The starting design was a nanobody of 120 residues, modelled against the GDP-mannose pyrophosphatase of a Myxococcales bacterium. It sat with its CDR3 along an exposed strand of the target, while CDR1 and CDR2 faced a neighbouring helix. All structures and binding effects described here were computed, and none was measured.

Target sequence: MDEPIQGRRSTQSDPPHGLPHEVLWTERRFAVHRVQLPLRGGQREPRALLVHPGAVVMLALLDEERVVLIRNHRWTVDRVLLELPAGTCEPDEPPIEGAARELMEETGYRADRIEALPGFWAAPGTSTEWMHVFEATELSWVGQALEADERIEPVILNQSQIRQALQSGEIADAKSIAVLSRWLIGRESTPL

Starting nanobody sequence: QVQLQESGGGLVQPGGSLRLSCAASGSIPDLRWMGWYRQDPGKGRELVALISVGGRILYAGSVKGRFTISRDNAKNTVYLEMSSLKPEDTAVYYCNALVILTVNVARWFWGQGTQVTVSS

Co-folded model of the target and the binder:
């Protein structure tokens, strides 16, 4: 079965599961649905589901060794996390366009080339959030454009620093761990 | 290949006005953003204004209220109306455009720049 690199998107009113549901709550970035889950024997049981439009995450490479990360205050856990730049998908905006925009806004770097990588599900047990992954290269500094509620500082790390931060748990953000670990695995490929 | 052609630069006195334009041509599968950056010698390029195909606009704080960006999607052309110009607006102004080339690849393209000089 073939899956597209771009992955899946959903809207607050059009979730990917196709099951009977009702919208319990709607926010700017997501909705909560009560979904009628079919059980064996034909019964249905209500379950809560967070319906999310998806997100973009960017592996921004200054060169073969250096990656642009951010220190991002996450109000939901009241911590400054070391993360890859990322953002929520917007209506009527292709994910690759969102990647270009969010990278510049959060890090102050413009990537002249942006290329899709395989994505992944963020937390499929509770959410429909799909992470669209992009490699961003040919970077130049153009300055940040943060929103009033954002507290984000760019940080540049090399491969050795990233390995140390992953091993120590200094990087504790799941999407960043996944993308950076996948990147490091790819660099260990045997030449053929 | 995508080419960006700027026009409208020049010399103007403080308080004056100029209108920059930039037309995109060549192979343009999906033109999403167009806009302007500017650069002083020896410095990096800084944002002036960007406008999306859908009409979303972003301005730098230093030009908000004085500059107006607009776009003609049918002509693949972006305009920058600059008013109340100050000597600090003197710079090379570069047209910039984001094009989605394939579902998996996008690039920013740059023009060659046009000089704006604000001098008494």

Residues were numbered sequentially along each chain, without an antibody numbering scheme. The binder's Asn104, Ala106 and Trp108 formed backbone hydrogen bonds with the target's Ala116, Ile114 and Asp112, respectively. At the helix, binder Arg32 made a salt bridge to target Glu97, which was also hydrogen-bonded by binder Trp33. The binder's Leu98 and Ile100 packed against the helix and the loop before it, and its framework residues Tyr37 and Trp110 rested on target Arg110. Each variant was built on, and compared with, the best design to that point, called the current lead.

Changing glycine 54 to asparagine in CDR2 was predicted to be tolerated, with no clear difference from the starting design. The glycine had made no stable contact, whereas the asparagine hydrogen-bonded to the backbone of target Asp92. A bond to an exposed loop may do little more than replace one made to water. The change was not kept.

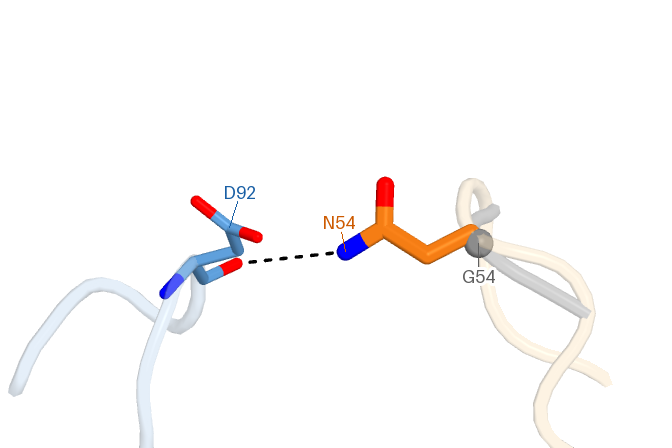
Binder glycine 54 to asparagine beside target Asp92, with the old side chain in gray, the new one in orange and target residues in blue, as in all close-ups. Throughout, dashed lines are the polar contacts of just the one model drawn; the text counts only contacts that most of the models share.

Arginine 32 to serine, in CDR1, gave a large predicted loss. The arginine had lain against target Pro94 and Glu97 and paired with the charge of the latter. Serine still hydrogen-bonded to Glu97, but could neither form the salt bridge nor cover the proline. Nearby, binder Leu98 lost its packing on Glu97, binder Ile100 came away from Pro94, and binder Trp33 shifted its hydrogen bond to the Glu97 backbone. New contacts with target Arg101 and Glu90 evidently did not compensate. The long, positive side chain appeared to anchor this whole patch, and it was retained.

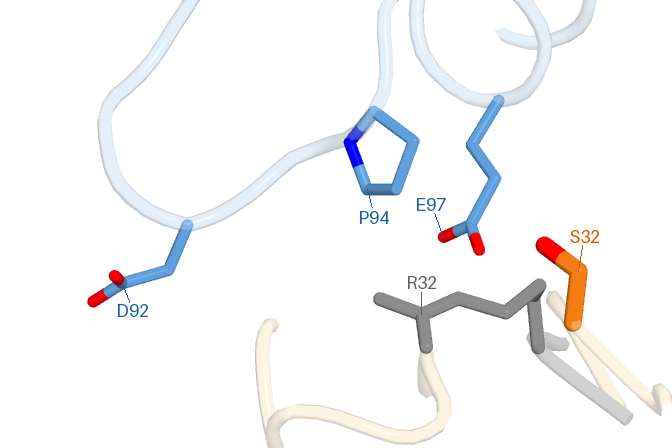
Binder arginine 32 to serine, with target Asp92, Pro94 and Glu97.

The predicted effect of changing leucine 58 to isoleucine in CDR2 was neutral. Leucine had only grazed target Met104, and isoleucine made similarly faint contact with target Glu105 and Ala145. Exchanging one aliphatic shape for another probably mattered little because neither engaged the surface. The current lead was unchanged.

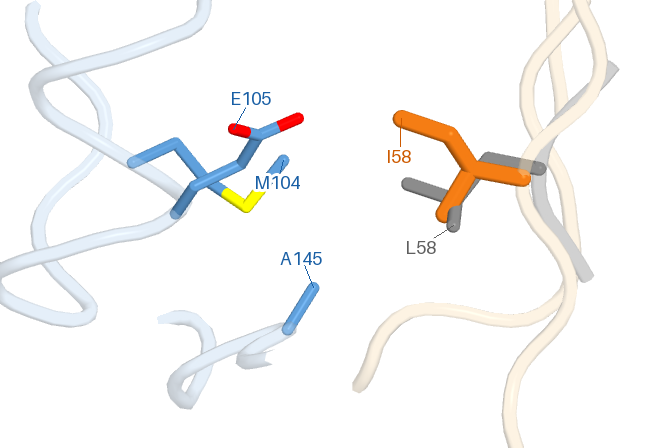
Binder leucine 58 to isoleucine, with target Met104, Glu105 and Ala145.

Leucine 50 to serine, also in CDR2, produced neither a predicted gain nor a loss. The leucine had packed against Met104 on the target helix, and the small, polar serine had no steady partner. Meanwhile, binder Trp108 gained packing on target Ala100. Either the methionine contact was worth little or the new contact offset its removal. Leucine stayed in place.

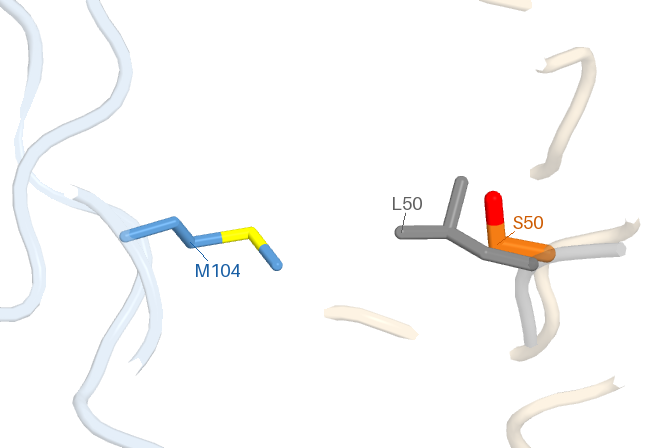
Binder leucine 50 to serine, with target Met104.

In CDR3, asparagine 104 to tryptophan was predicted to be damaging. Both residues made the backbone hydrogen bond to target Ala116 and packed against it. Outside the strand, however, the asparagine had touched target Ile5, while the tryptophan lay on Glu3 and Pro4. The contacts offered no clear cause, although a bulky ring may have been poorly accommodated beside the target's N-terminal segment. The variant was discarded.

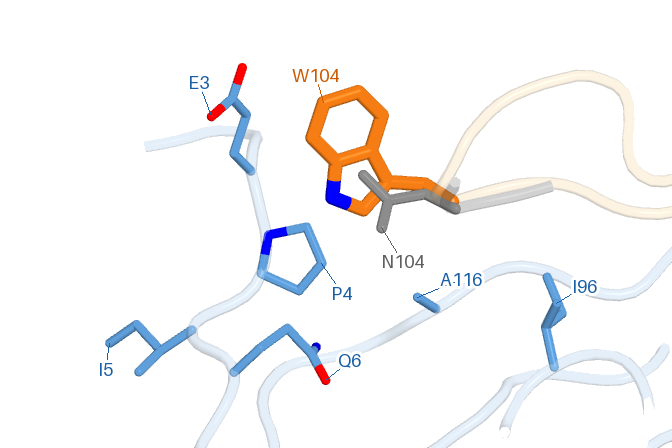
Binder asparagine 104 to tryptophan, with target Glu3, Pro4, Ile5, Gln6, Ile96 and Ala116.

Asparagine 96 to aspartate, at the base of CDR3, gave a predicted gain. The asparagine had merely brushed target Arg110, whereas the aspartate packed against it and formed a salt bridge. Because the two side chains are nearly the same size, the benefit most likely came from the negative charge, placed next to an arginine already flanked by the binder's aromatic framework residues. This variant became the current lead.

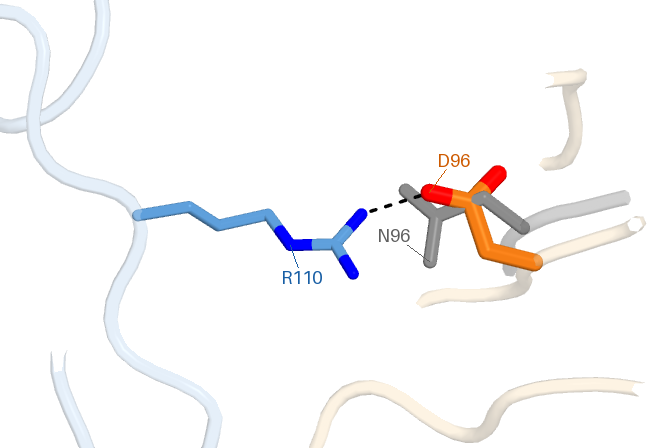
Binder asparagine 96 to aspartate, with target Arg110.

Valine 103 to proline, near the tip of CDR3, left predicted binding about where it was. The valine's packing on target Pro4 disappeared, and the proline found no lasting contact of its own. This suggested that the contact with the N-terminal segment was dispensable and that the loop could accept proline's restricted backbone. The change was not carried forward.

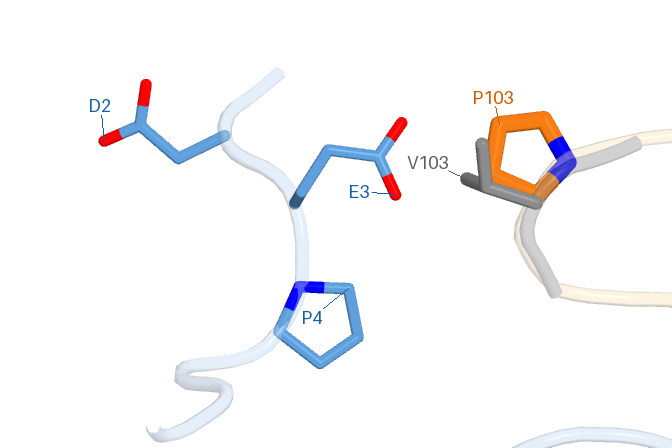
Binder valine 103 to proline, with target Asp2, Glu3 and Pro4.

The next variant combined aspartate 96 to asparagine, threonine 102 to serine, valine 103 to proline and valine 105 to glutamate, and its predicted effect was negative. At binder position 96, the salt bridge to target Arg110 gave way to a hydrogen bond. Binder Glu105 brought a negative charge close to target Glu115, where valine had made only light contact. Neither residue at binder position 102 engaged the target, and the proline only skimmed target Gln6 and Ile96. Given the earlier single changes, the lost salt bridge was a likelier contributor than the proline, but the share due to charge repulsion could not be separated. None of these changes was kept.

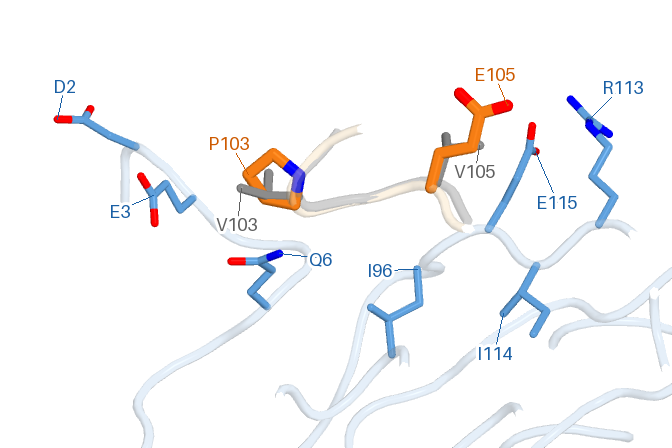
Binder valine 105 to glutamate and valine 103 to proline, with target residues including Ile96, Arg113, Ile114 and Glu115.

Aspartate 96 to arginine was predicted to be strongly damaging. The new side chain still packed on target Arg110, but set a like charge where the salt bridge had been, and binder Leu98 lost its contact with target Ala100. An alternative salt bridge to target Asp112 did not rescue the variant. The order at this position, aspartate above asparagine and well above arginine, was consistent with a preference set by the charge of target Arg110. Aspartate was retained.

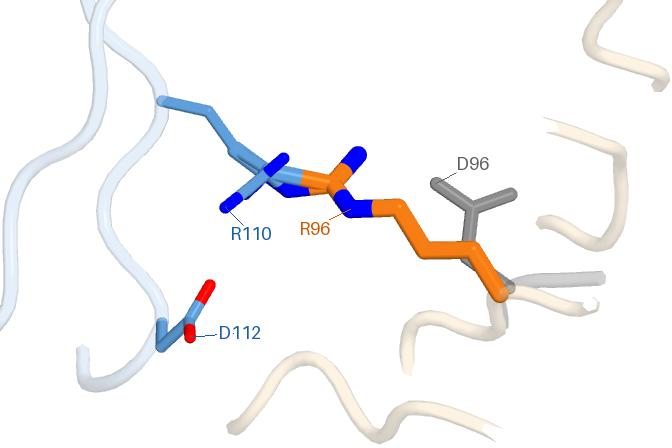
Binder aspartate 96 to arginine, with target Arg110 and Asp112.

Tryptophan 108 to alanine, in CDR3, was predicted to be advantageous. The tryptophan had packed on target Arg110 and Asp112, and the alanine preserved only the backbone hydrogen bond to Asp112. Binder Asp96 also lost its packing on Arg110, though not its salt bridge, and binder Trp110 lost its hydrogen bond to Asp112. These losses did not explain the result. One possibility was that the large ring had crowded the pairing of CDR3 with the target strand. The variant became the current lead.

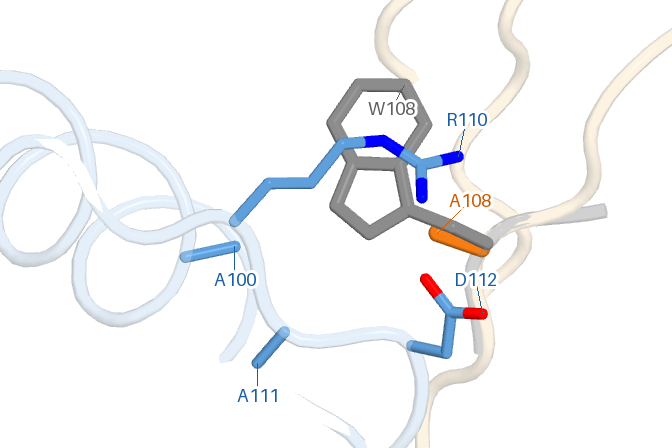
Binder tryptophan 108 to alanine, with target Ala100, Arg110, Ala111 and Asp112.

Together, tryptophan 33 to threonine, leucine 58 to lysine, leucine 101 to phenylalanine and valine 105 to tyrosine yielded a predicted gain. Binder Thr33 gave up the tryptophan's packing on target Glu97 and Arg101, but hydrogen-bonded to Glu97 through both side chain and backbone. Binder Lys58 packed on target Glu105 and Ala145 and formed a salt bridge with the glutamate, which leucine had hardly reached. Binder Tyr105 kept the valine's contact with target Glu115 and added packing and a hydrogen bond to target Arg113. Binder position 101 had no stable contact before or after, and the binder's Val103 and Asn104 released target Pro4 and Glu3. The new polar interactions were plausible sources of the gain, but no single change could be credited. All four entered the current lead.

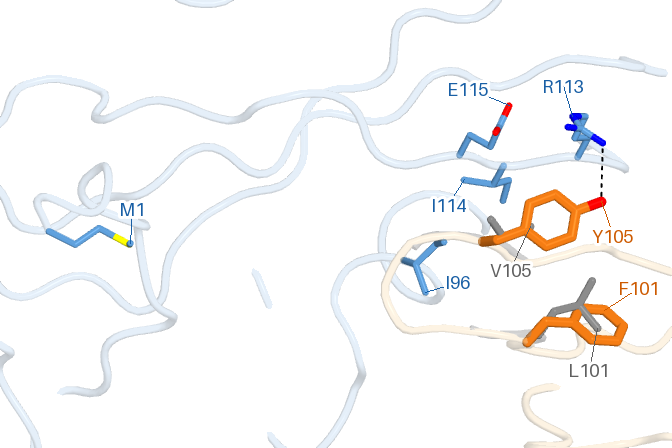
Binder valine 105 to tyrosine and leucine 101 to phenylalanine, with target Met1, Ile96, Arg113, Ile114 and Glu115.

A variant carrying isoleucine 100 to aspartate, tyrosine 105 to methionine, arginine 107 to tyrosine and phenylalanine 109 to aspartate showed a large predicted loss. It could not be placed reliably on the target, so only the former contacts could be interpreted. Binder Ile100 had covered target Pro94 and Ile96, a nonpolar patch unlikely to suit a carboxylate. Binder Tyr105 had hydrogen-bonded to target Arg113, binder Arg107 had formed a salt bridge with target Glu138, and the backbone of binder Phe109 had bonded to target Arg110. Any of these sites might have been responsible, and the variant was discarded.

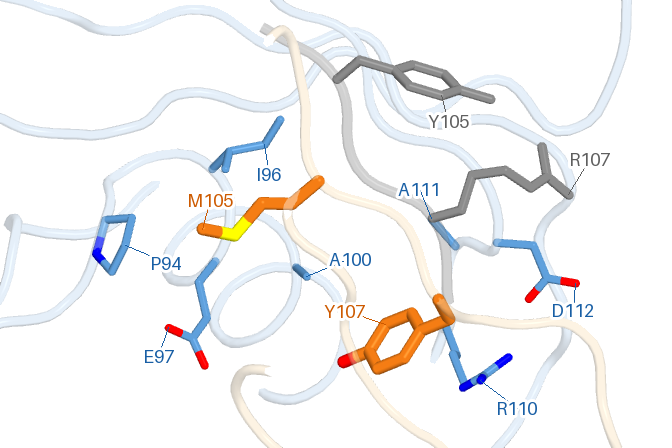
Binder tyrosine 105 to methionine and arginine 107 to tyrosine, overlaid on the earlier design's pose, with target residues including Ile96, Glu97, Arg110 and Asp112.

When alanine 108 was changed back to tryptophan, the predicted effect was negative. The ring packed on target Ala100 and Arg110, and the backbone bond to target Asp112 persisted. However, binder Tyr105 lost its packing on target Glu115, and the backbone of binder Phe109 lost its bond to Arg110. Alanine had thus been favored in two different backgrounds, supporting the inference that bulk here disturbed neighbouring contacts along the strand. It remained in the current lead.

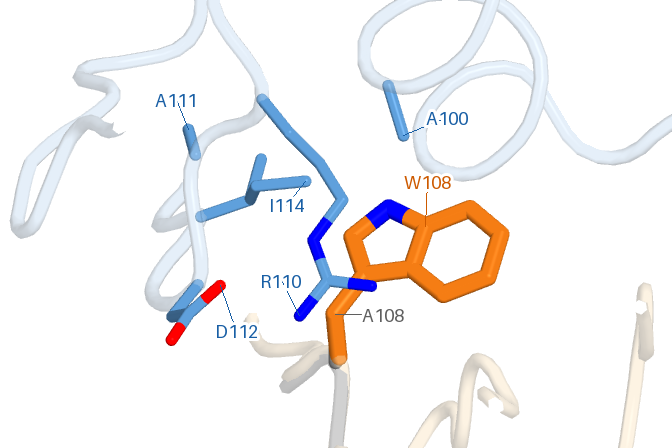
Binder alanine 108 to tryptophan, with target Ala100, Arg110, Ala111, Asp112 and Ile114.

Asparagine 104 to aspartate was predicted to be tolerated, without a clear gain. Both residues packed on target Ala116 and hydrogen-bonded to it through the backbone. Unlike the same substitution at binder position 96, this one found no positive partner, which may explain why the charge made no difference. Asparagine was kept.

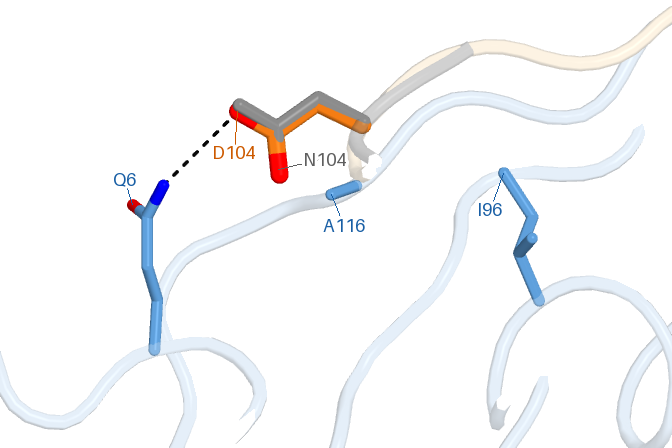
Binder asparagine 104 to aspartate, with target Gln6, Ile96 and Ala116.

Combining arginine 32 to lysine, leucine 98 to phenylalanine, isoleucine 100 to alanine and arginine 107 to tryptophan caused a large predicted loss. Despite its charge, binder Lys32 scarcely reached target Glu97 and no longer covered Pro94. Binder Phe98 kept the contact with target Ala100 but exchanged Glu97 for Ile114, and binder Ala100 retained only a trace of the isoleucine's packing. Binder Trp107 lay on target Arg113, removing a like-charge pairing but also the salt bridge to target Glu138. Binder Tyr105 lost its hold on Arg113, and binder Thr33 its backbone bond to Glu97. New contacts with target Val142 and Asp112 were evidently insufficient. Weakening around Pro94 and Glu97 recalled the Ser32 variant, although the changes could not be judged separately. None was adopted.

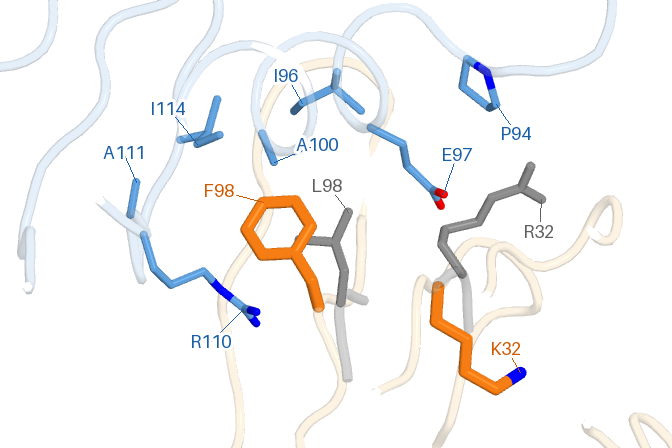
Binder leucine 98 to phenylalanine and arginine 32 to lysine, with target residues including Pro94, Ile96, Glu97, Ala100 and Ile114.

The best design overall was therefore the lead carrying Thr33, Lys58, Asp96, Phe101, Tyr105 and Ala108. It showed a large predicted gain over the starting design, and its interface was modelled with confidence.

Final nanobody sequence: QVQLQESGGGLVQPGGSLRLSCAASGSIPDLRTMGWYRQDPGKGRELVALISVGGRIKYAGSVKGRFTISRDNAKNTVYLEMSSLKPEDTAVYYCDALVIFTVNYARAFWGQGTQVTVSS

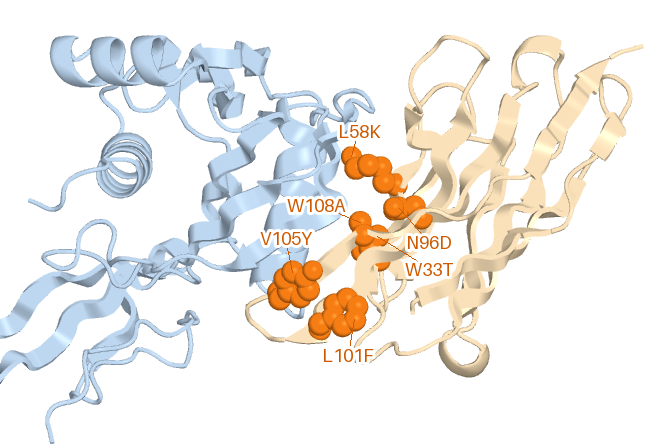
The final complex, with the target in pale blue, the binder in pale orange and the side chains that differ from the start as orange spheres.

Overall, the predictions favored a binder whose CDR3 backbone paired with the target strand at Asp112, Ile114 and Ala116, with complementary charges on either side. The clearest preferences were for arginine at binder position 32, against target Pro94 and Glu97, for aspartate at position 96, facing target Arg110, and for a small residue, alanine, at position 108. Support from combined changes alone extended to threonine at binder position 33, lysine at 58 opposite target Glu105, tyrosine at 105 over target Arg113, aliphatic packing from 98 and 100, and arginine at 107 near target Glu138. Binder positions 50, 54 and 103 accepted the substitutions tried. The predictions disfavored shortening binder Arg32 to serine, placing a positive charge against target Arg110, and putting tryptophan at binder positions 104 or 108, with weaker evidence against an acid beside target Glu115.